# Exploring a minibinder interface on mobilization protein MobB

A tryptophan on a loop stands out in this otherwise mostly helical site on MobB, a mobilization protein from Betaproteobacteria. Beside it runs a leucine-rich surface bordered by charged side chains. The binder is a 92-residue minibinder. All structures here are computed, and every statement about binding is a prediction drawn from a modeled interface, with nothing measured.

Target sequence, possibly one domain of the protein: MDSQDRKPHTVRVRLTAAQLADLRYQAQAAHKSVSELIRLRATLQPVISRADDTAAQRIDQLGRLLKHLYPKDKGWATGDDRRRWWQLVEELQHTAAILRRTP

Starting binder: DAIEKFKKKAKEIAEKMGIDPDKFDEIVDLLEKMLKGEPLSKKDKKKLKKFKKDEGPFFWYLMLVGPEMILEKRGDKELLAKAAENMIAVLQ

A model of the two together, with the target as the first chain:
């Protein structure tokens, strides 16, 4: 059994009176201490902007759609065209991945 | 500036493919609107889908050039997402 359940570290955070009251209200409603509520919120969800998540979703969708439409057997598409197509798909998927990892 | 480069490139591609410039002016304007993330009307989408069907190779070259230019310059992710939404609506 290791010691990973111990909480030896402390962080001090300054709050306005309104912020503290809101935290106490939420903690009471959830039947938890304020410390436990903060710990849960800080550890359960990564901080990702909603705008970045939406952008990542749309860019990823485009990448997947272009991958599906890839002109594998189209006579008008040269090997260079197909290579550029694949590079664009990869770049779109890479951009979406970056948005999801970078807060 | 990127939009002007796109239009210039589109004209160059049209000339190489022997496409009548008068026939594609409206489509280039619609593609610009799409890439700027501006809302596309039902009529705009219909025109773009008809162009995709009628001029497949030219349409596909423009679909490569536009997003590549956005990605090359600054990586404006909000613009790219809006352009992607427009492109998804046309490509489906």
């Amino acid at each position: 059994m290791d010691s990973q359940d111990r909480k030896p570290h402390t962080v001090r955070v300054r709050l306005t009176a309104a912020q503290l009251a809101d935290l106490r209200y939420q903690a009471q409603a959830a039947h938890k201490s304020v410390s436990e509520l903060i710990r849960l919120r800080a550890t359960l969800q990564p901080v990702i902007s909603r705008a970045d998540d939406t952008a990542a979703q749309r860019i990823d969708q485009l990448g997947r759609l272009l991958k599906h439409l890839y002109p594998k057997d189209k006579g008008w598409a040269t090997g260079d065209d197909r290579r550029r197509w694949w590079q664009l798909v990869e770049e779109l998927q890479h951009t979406a991945a970056i948005l999801r990892r970078t807060p | 500036d990127a939009i002007e480069k796109f239009k210039k490139k589109a004209k160059e591609i049209a000339e190489k493919m022997g496409i009548d410039p008068d026939k594609f002016d409206e489509i280039v304007d619609l593609l610009e609107k799409m890439l700027k993330g501006e809302p596309l009307s039902k009529k705009d989408k219909k025109k773009l889908k008809k162009f995709k069907k009628d001029e497949g190779p030219f349409f596909w070259y423009l679909m490569l050039v536009g997003p590549e230019m956005i990605l090359e310059k600054r990586g404006d992710k909000e613009l790219l997402a809006k352009a992607a939404e427009n492109m998804i609506a046309v490509l489906q």

The loop tryptophan is target W76, and binder helix 4 meets it through P57 and W60, the latter also reaching target L69 and W85. Binder helix 5 lies along target A55, R58, I59, L62 and L65. Each candidate carries one mutation in the binder and is compared with the running best, which at first is the starting design.

## A84W

With A84W, the candidate is far less likely to bind, by the model. The original alanine in helix 5 rests against target L62, whereas the tryptophan variant has no reliable placement on the target. An alanine contact suggests that the two helices approach closely here, so there is probably no room for an indole ring, however hydrophobic it is.

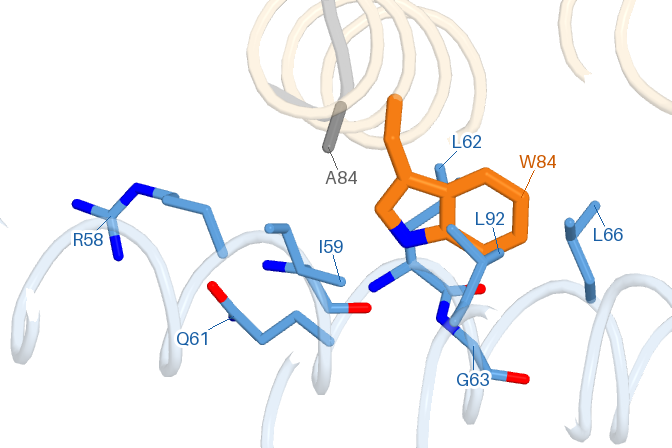
A84W, with the variant laid onto the earlier design's pose near target R58, I59, L62 and L66; the old side chain is gray, the new one orange and target residues blue. Only one of the repeated predictions is pictured each time, with dashes for its possible hydrogen bonds; the text follows the consensus of the predictions, so the two can differ.

## L71F

L71F gives a poorer predicted binder. The leucine in helix 4 lies against target E91, and the phenylalanine keeps that contact while also reaching target L88 and L92. The added hydrophobic contact looks attractive and does not explain the decline. One possibility is that the rigid ring fits less comfortably than leucine between the neighboring helices.

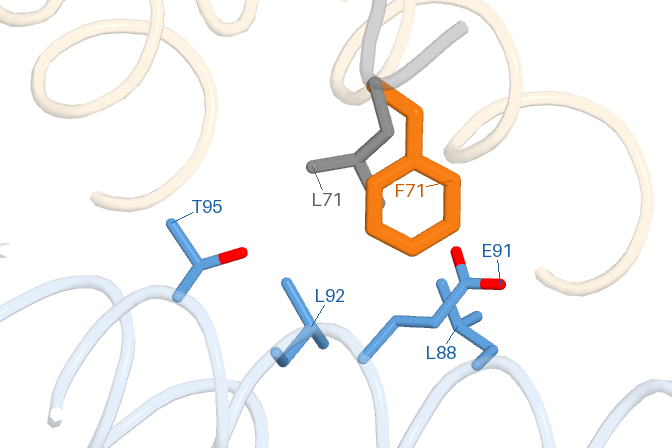
L71F beside target L88, E91, L92 and T95.

## L80Y

The predicted effect of L80Y is strongly negative. Binder L80, in helix 5, nestles against target I59 and L92, and with tyrosine the model cannot settle on a bound arrangement. These aliphatic partners suit a leucine. A longer aromatic side chain tipped with a hydroxyl plausibly mismatches them in both shape and polarity.

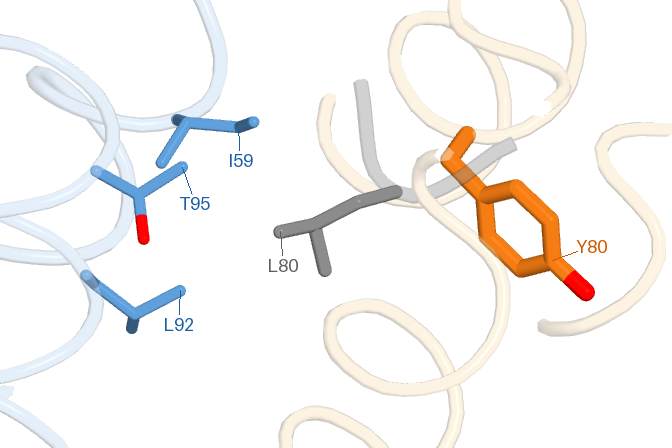
L80Y with target I59, L92 and T95.

## L71D

The L71D candidate underperforms in silico. Where leucine leans on target E91, aspartate leaves the docking uncertain, so no new contacts can be assigned. It would put a negative charge near that glutamate and remove nonpolar surface next to target L88 and L92. Since phenylalanine also fares worse, the position seems to care about shape as well as hydrophobicity.

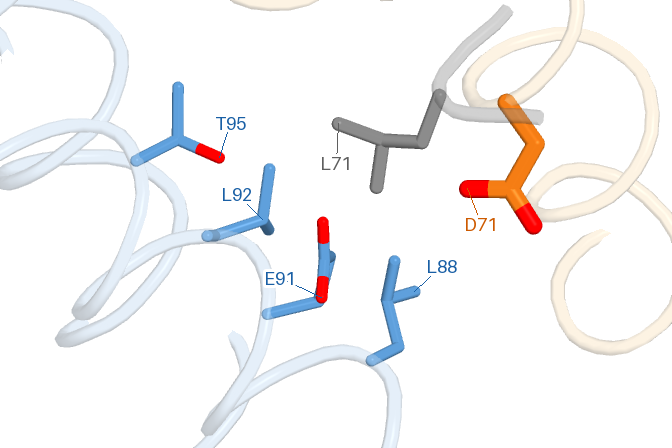
L71D among target L88, E91, L92 and T95.

## L80K

L80K is predicted to be damaging. The leucine's contacts with target I59 and L92 shrink to a glancing touch between lysine and I59. Nearby, binder L71 shifts from target E91 to L92. A flexible lysine can probably steer its charge away from the nonpolar patch, which may be why it costs less than tyrosine, but it leaves the patch poorly covered.

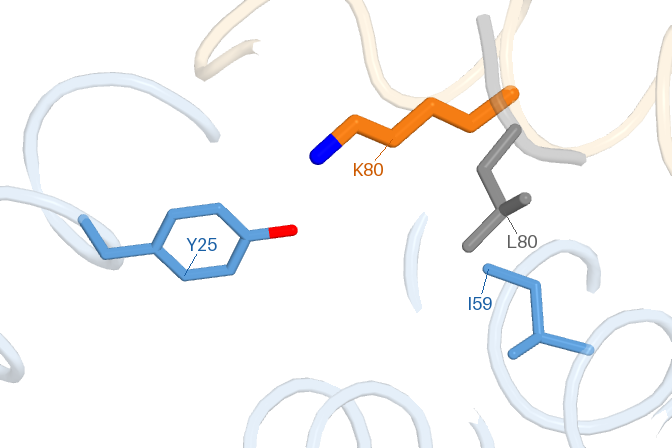
L80K with target Y25 and I59, the old binder laid onto the new pose.

## L91I

L91I is predicted to be tolerated, with no real gain. Leucine near the end of helix 5 touches target L65 and L69, while isoleucine retains only L65, and binder I88 loses its own contact with L65. Elsewhere, binder L71 reaches target L92, and binder R74 forms a salt bridge to target E91 and a hydrogen bond to T95. The gains and losses may offset each other, and the running best is unchanged.

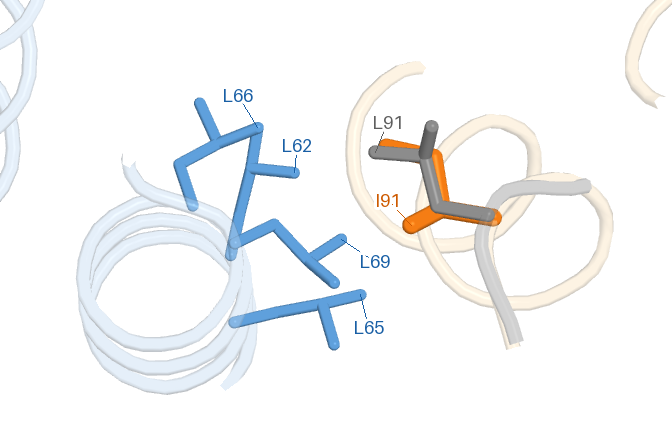
L91I next to target L62, L65, L66 and L69.

## L80H

Introducing L80H makes a much poorer predicted binder. The leucine's packing against target I59 and L92 gives way to a complex the model cannot place with confidence. Histidine is smaller than tyrosine, so bulk alone is an unlikely explanation. All three replacements bring polar groups to a nonpolar patch, and the two rigid rings do the most harm.

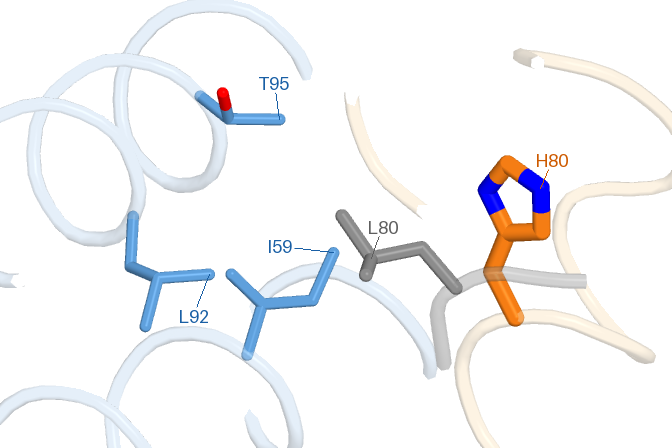
L80H alongside target I59, L92 and T95.

## I88K

In silico, I88K underperforms by a wide margin. The isoleucine sits on helix 5 against target Q61, L62 and L65, and the lysine variant yields no dependable complex. Lysine probably cannot reproduce that compact, branched packing, and its charge would be costly to bury beside the leucines. Target R58 is also close by and may repel it.

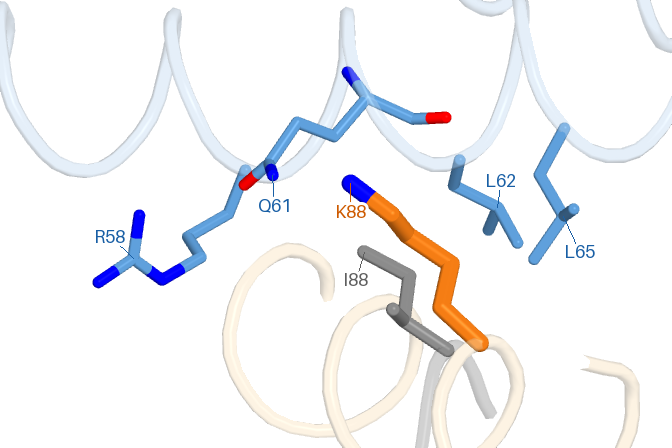
I88K, with the variant laid onto the earlier design's pose at target R58, Q61, L62 and L65.

## L91R

L91R is predicted to be severely damaging. Leucine covers target L65 and L69, but with arginine the binder's position becomes unresolved. Isoleucine is accepted here even with less contact, which suggests that staying nonpolar matters more than the exact shape. A guanidinium group would find no charge partner among these leucines.

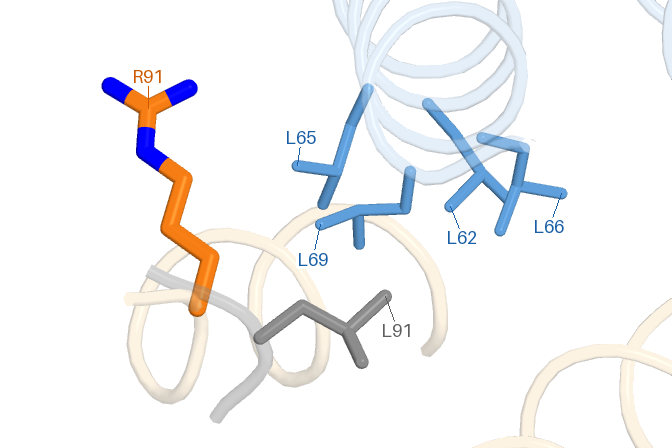
L91R facing target L62, L65, L66 and L69.

## A81L

The A81L candidate is about as likely to bind as the running best, by the model. Alanine in helix 5 touches target A55, and leucine extends to T54 and R58 as well. Binder P67 picks up target L66 and binder L71 picks up target L92, while binder Y61 stops packing against target D81. This position evidently has more room than position 84 offers tryptophan, perhaps because it lies at the rim, where extra contact adds little. The mutation is not kept.

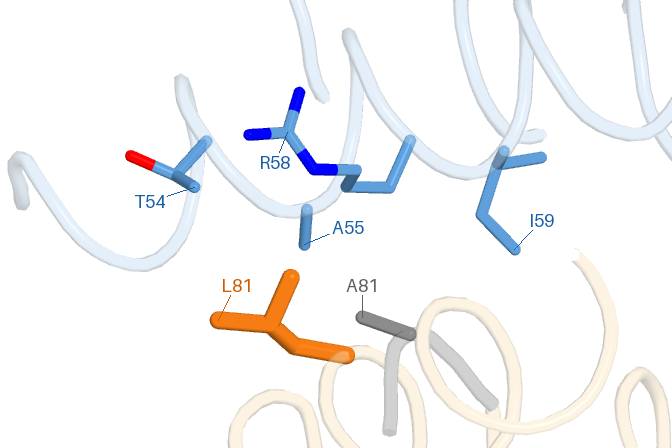
L64's neighboring helix carries A81L, shown with target T54, A55, R58 and I59.

## L64I

L64I has a neutral predicted effect. The helix 4 leucine lies on target W85, and isoleucine holds that contact while adding target R84 and L88. Both side chains offer a similar nonpolar volume to the tryptophan, which may be all this position needs. The wider reach brings no clear benefit, so leucine stays.

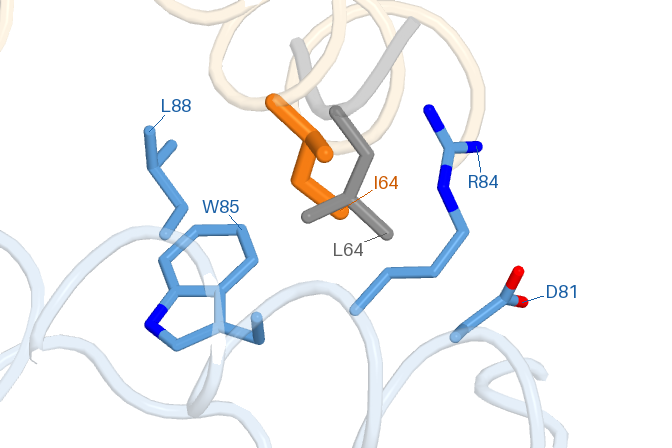
L64I with target D81, R84, W85 and L88.

## L71P

With L71P, the candidate becomes far less likely to bind, by the model. The leucine's contact with target E91 is replaced by no trustworthy interface at all. Proline lacks the backbone NH needed for helical hydrogen bonding, so it probably distorts this part of helix 4 besides shortening the side chain. That would explain why it does worse than either phenylalanine or aspartate.

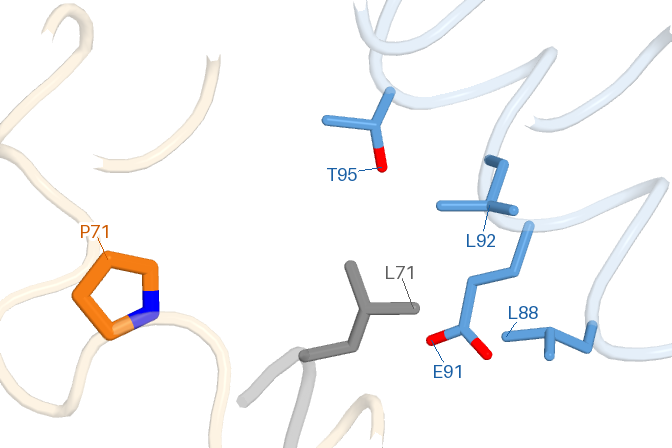
L71P, with the variant laid onto the earlier design's pose near target L88, E91, L92 and T95.

## A84G

A84G performs on a par with the running best in silico. Alanine packs against target L62, while glycine only grazes it. Taken with the tryptophan result, this suggests that position 84 mainly needs to be small, and that its methyl group contributes little. Alanine is retained.

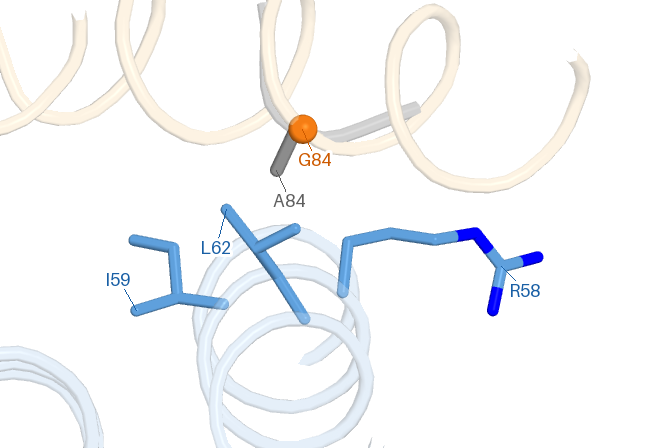
A84G near target R58, I59 and L62.

## Y61K

Y61K produces a better predicted binder. The tyrosine in helix 4 packs against target D81 and hydrogen bonds to it. Lysine instead makes a salt bridge with D81, lies along target W76 and donates a hydrogen bond to the W76 backbone. Binder L71 also gains target L92, although the salt bridge from binder E68 to target R84 is lost.

Lysine seems to suit this spot because both of its parts find partners: the carbon chain has an aromatic surface, and the amine has a carboxylate and a backbone carbonyl. At positions 80 and 88, the same residue faces largely nonpolar surroundings. Y61K is carried forward as the running best.

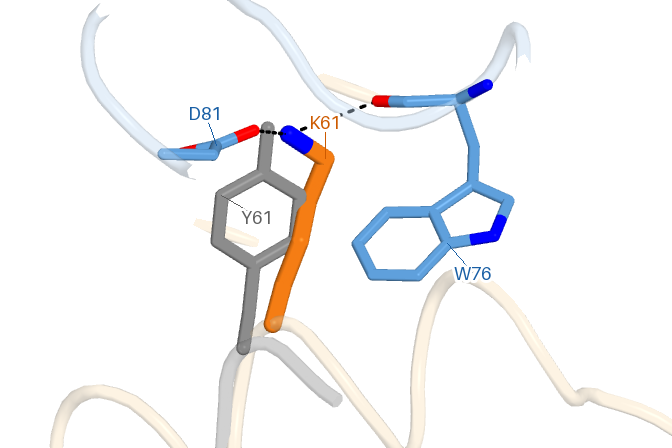
Y61K with target W76 and D81.

## P67G

Added to the Y61K design, P67G is predicted to be highly advantageous. The proline in helix 4 packs against target L88, and glycine scarcely reaches it. However, binder L71 now contacts target L88, and the salt bridge between binder E68 and target R84 returns.

The benefit therefore appears to be indirect. Removing the ring frees space and restores a backbone NH, which may let the helix settle so that its neighboring side chains engage more fully. This candidate cannot separate those two effects. The running best now carries both Y61K and P67G.

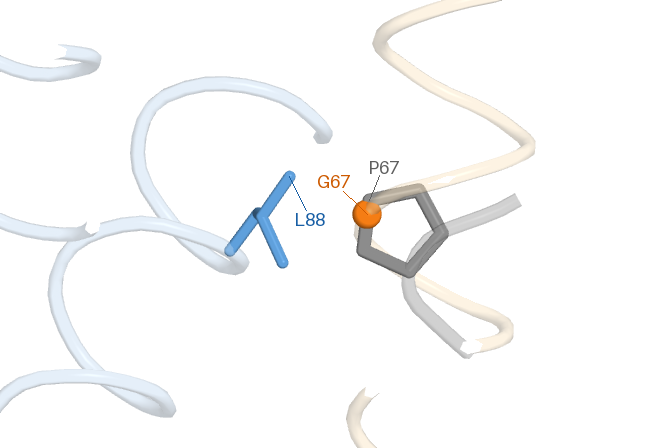
P67G beside target L88.

## M34L

M34L leaves the predicted binding essentially unchanged. Position 34 is in helix 2, and neither methionine nor leucine makes a persistent contact with the target. A conservative nonpolar swap away from the interface has little obvious means of altering recognition, and it is not carried forward.

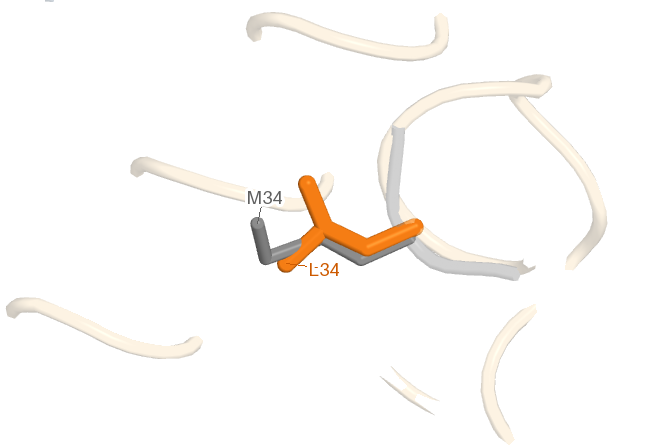
M34L, with no target residue close enough to be drawn.

## P57A

The model treats P57A as tolerated but no better. Proline in helix 4 rests on target W76, and so does alanine, suggesting that a small nonpolar surface is enough. The contrast with P67G shows that removing a proline is not a general route to improvement. The running best keeps P57.

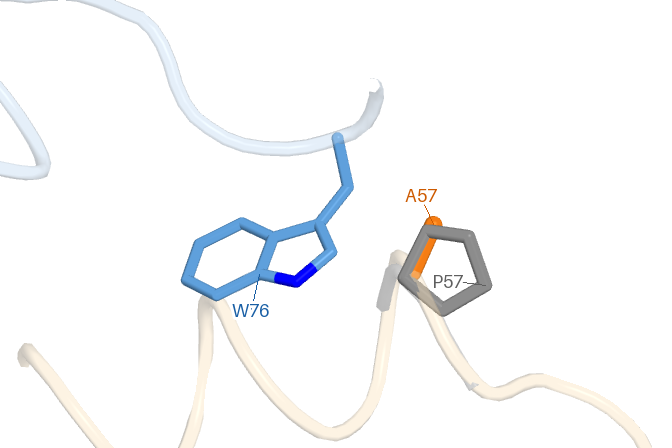
P57A against target W76.

## L48F

L48F is neither a better nor a poorer predicted binder. This helix 3 position has no lasting contact with the target as leucine or as phenylalanine. The binder appears to accommodate the ring without consequence for the interface, and the mutation is left out.

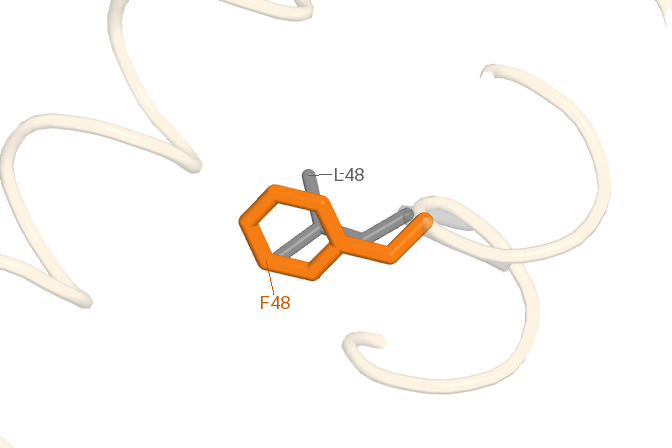
L48F, with no target residue near enough to appear.

## The resulting design

The best design overall combines Y61K and P67G. It is a much better predicted binder than the starting design, and its interface is modeled with confidence.

Final binder: DAIEKFKKKAKEIAEKMGIDPDKFDEIVDLLEKMLKGEPLSKKDKKKLKKFKKDEGPFFWKLMLVGGEMILEKRGDKELLAKAAENMIAVLQ

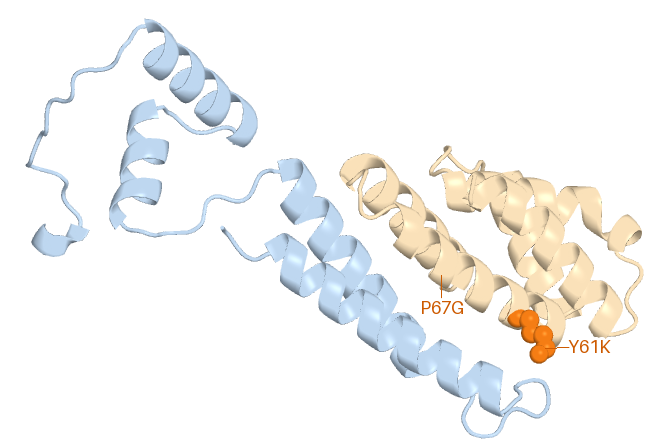
The whole final complex, with the target pale blue, the binder pale orange and the side chains that differ from the start as orange spheres.

## What this target wants from a binder

The predictions favor aliphatic side chains along the target's nonpolar stripe. In the final model, binder L80 meets target I59, binder I88 meets target Q61 and L62, and binder L91 meets target L65 and L69. On helix 4, leucine is the preferred residue of those tried at position 71, against target L88, E91 and L92. Isoleucine serves about as well as leucine at positions 64 and 91. Binder W60 contacts target L69, W76 and W85 in both the starting and final models, though its contribution is untested.

Charge is favored where the target offers a partner. The clearest case is binder K61, which engages target D81 and the W76 loop. Binder E68, R74 and K77 also pair with target R84, E91 and D52, respectively, but none is varied on its own. Small residues suit the close approaches, with glycine preferred to proline at binder position 67 and alanine or glycine accepted at 84. Positions 57 and 81 allow some latitude.

The predictions argue against positive charge at binder positions 80, 88 and 91, polar rings at 80, tryptophan at 84, and phenylalanine, aspartate or proline at 71. Extra contact alone is a poor guide, since the model favors side chains whose size and charge match the surface they face.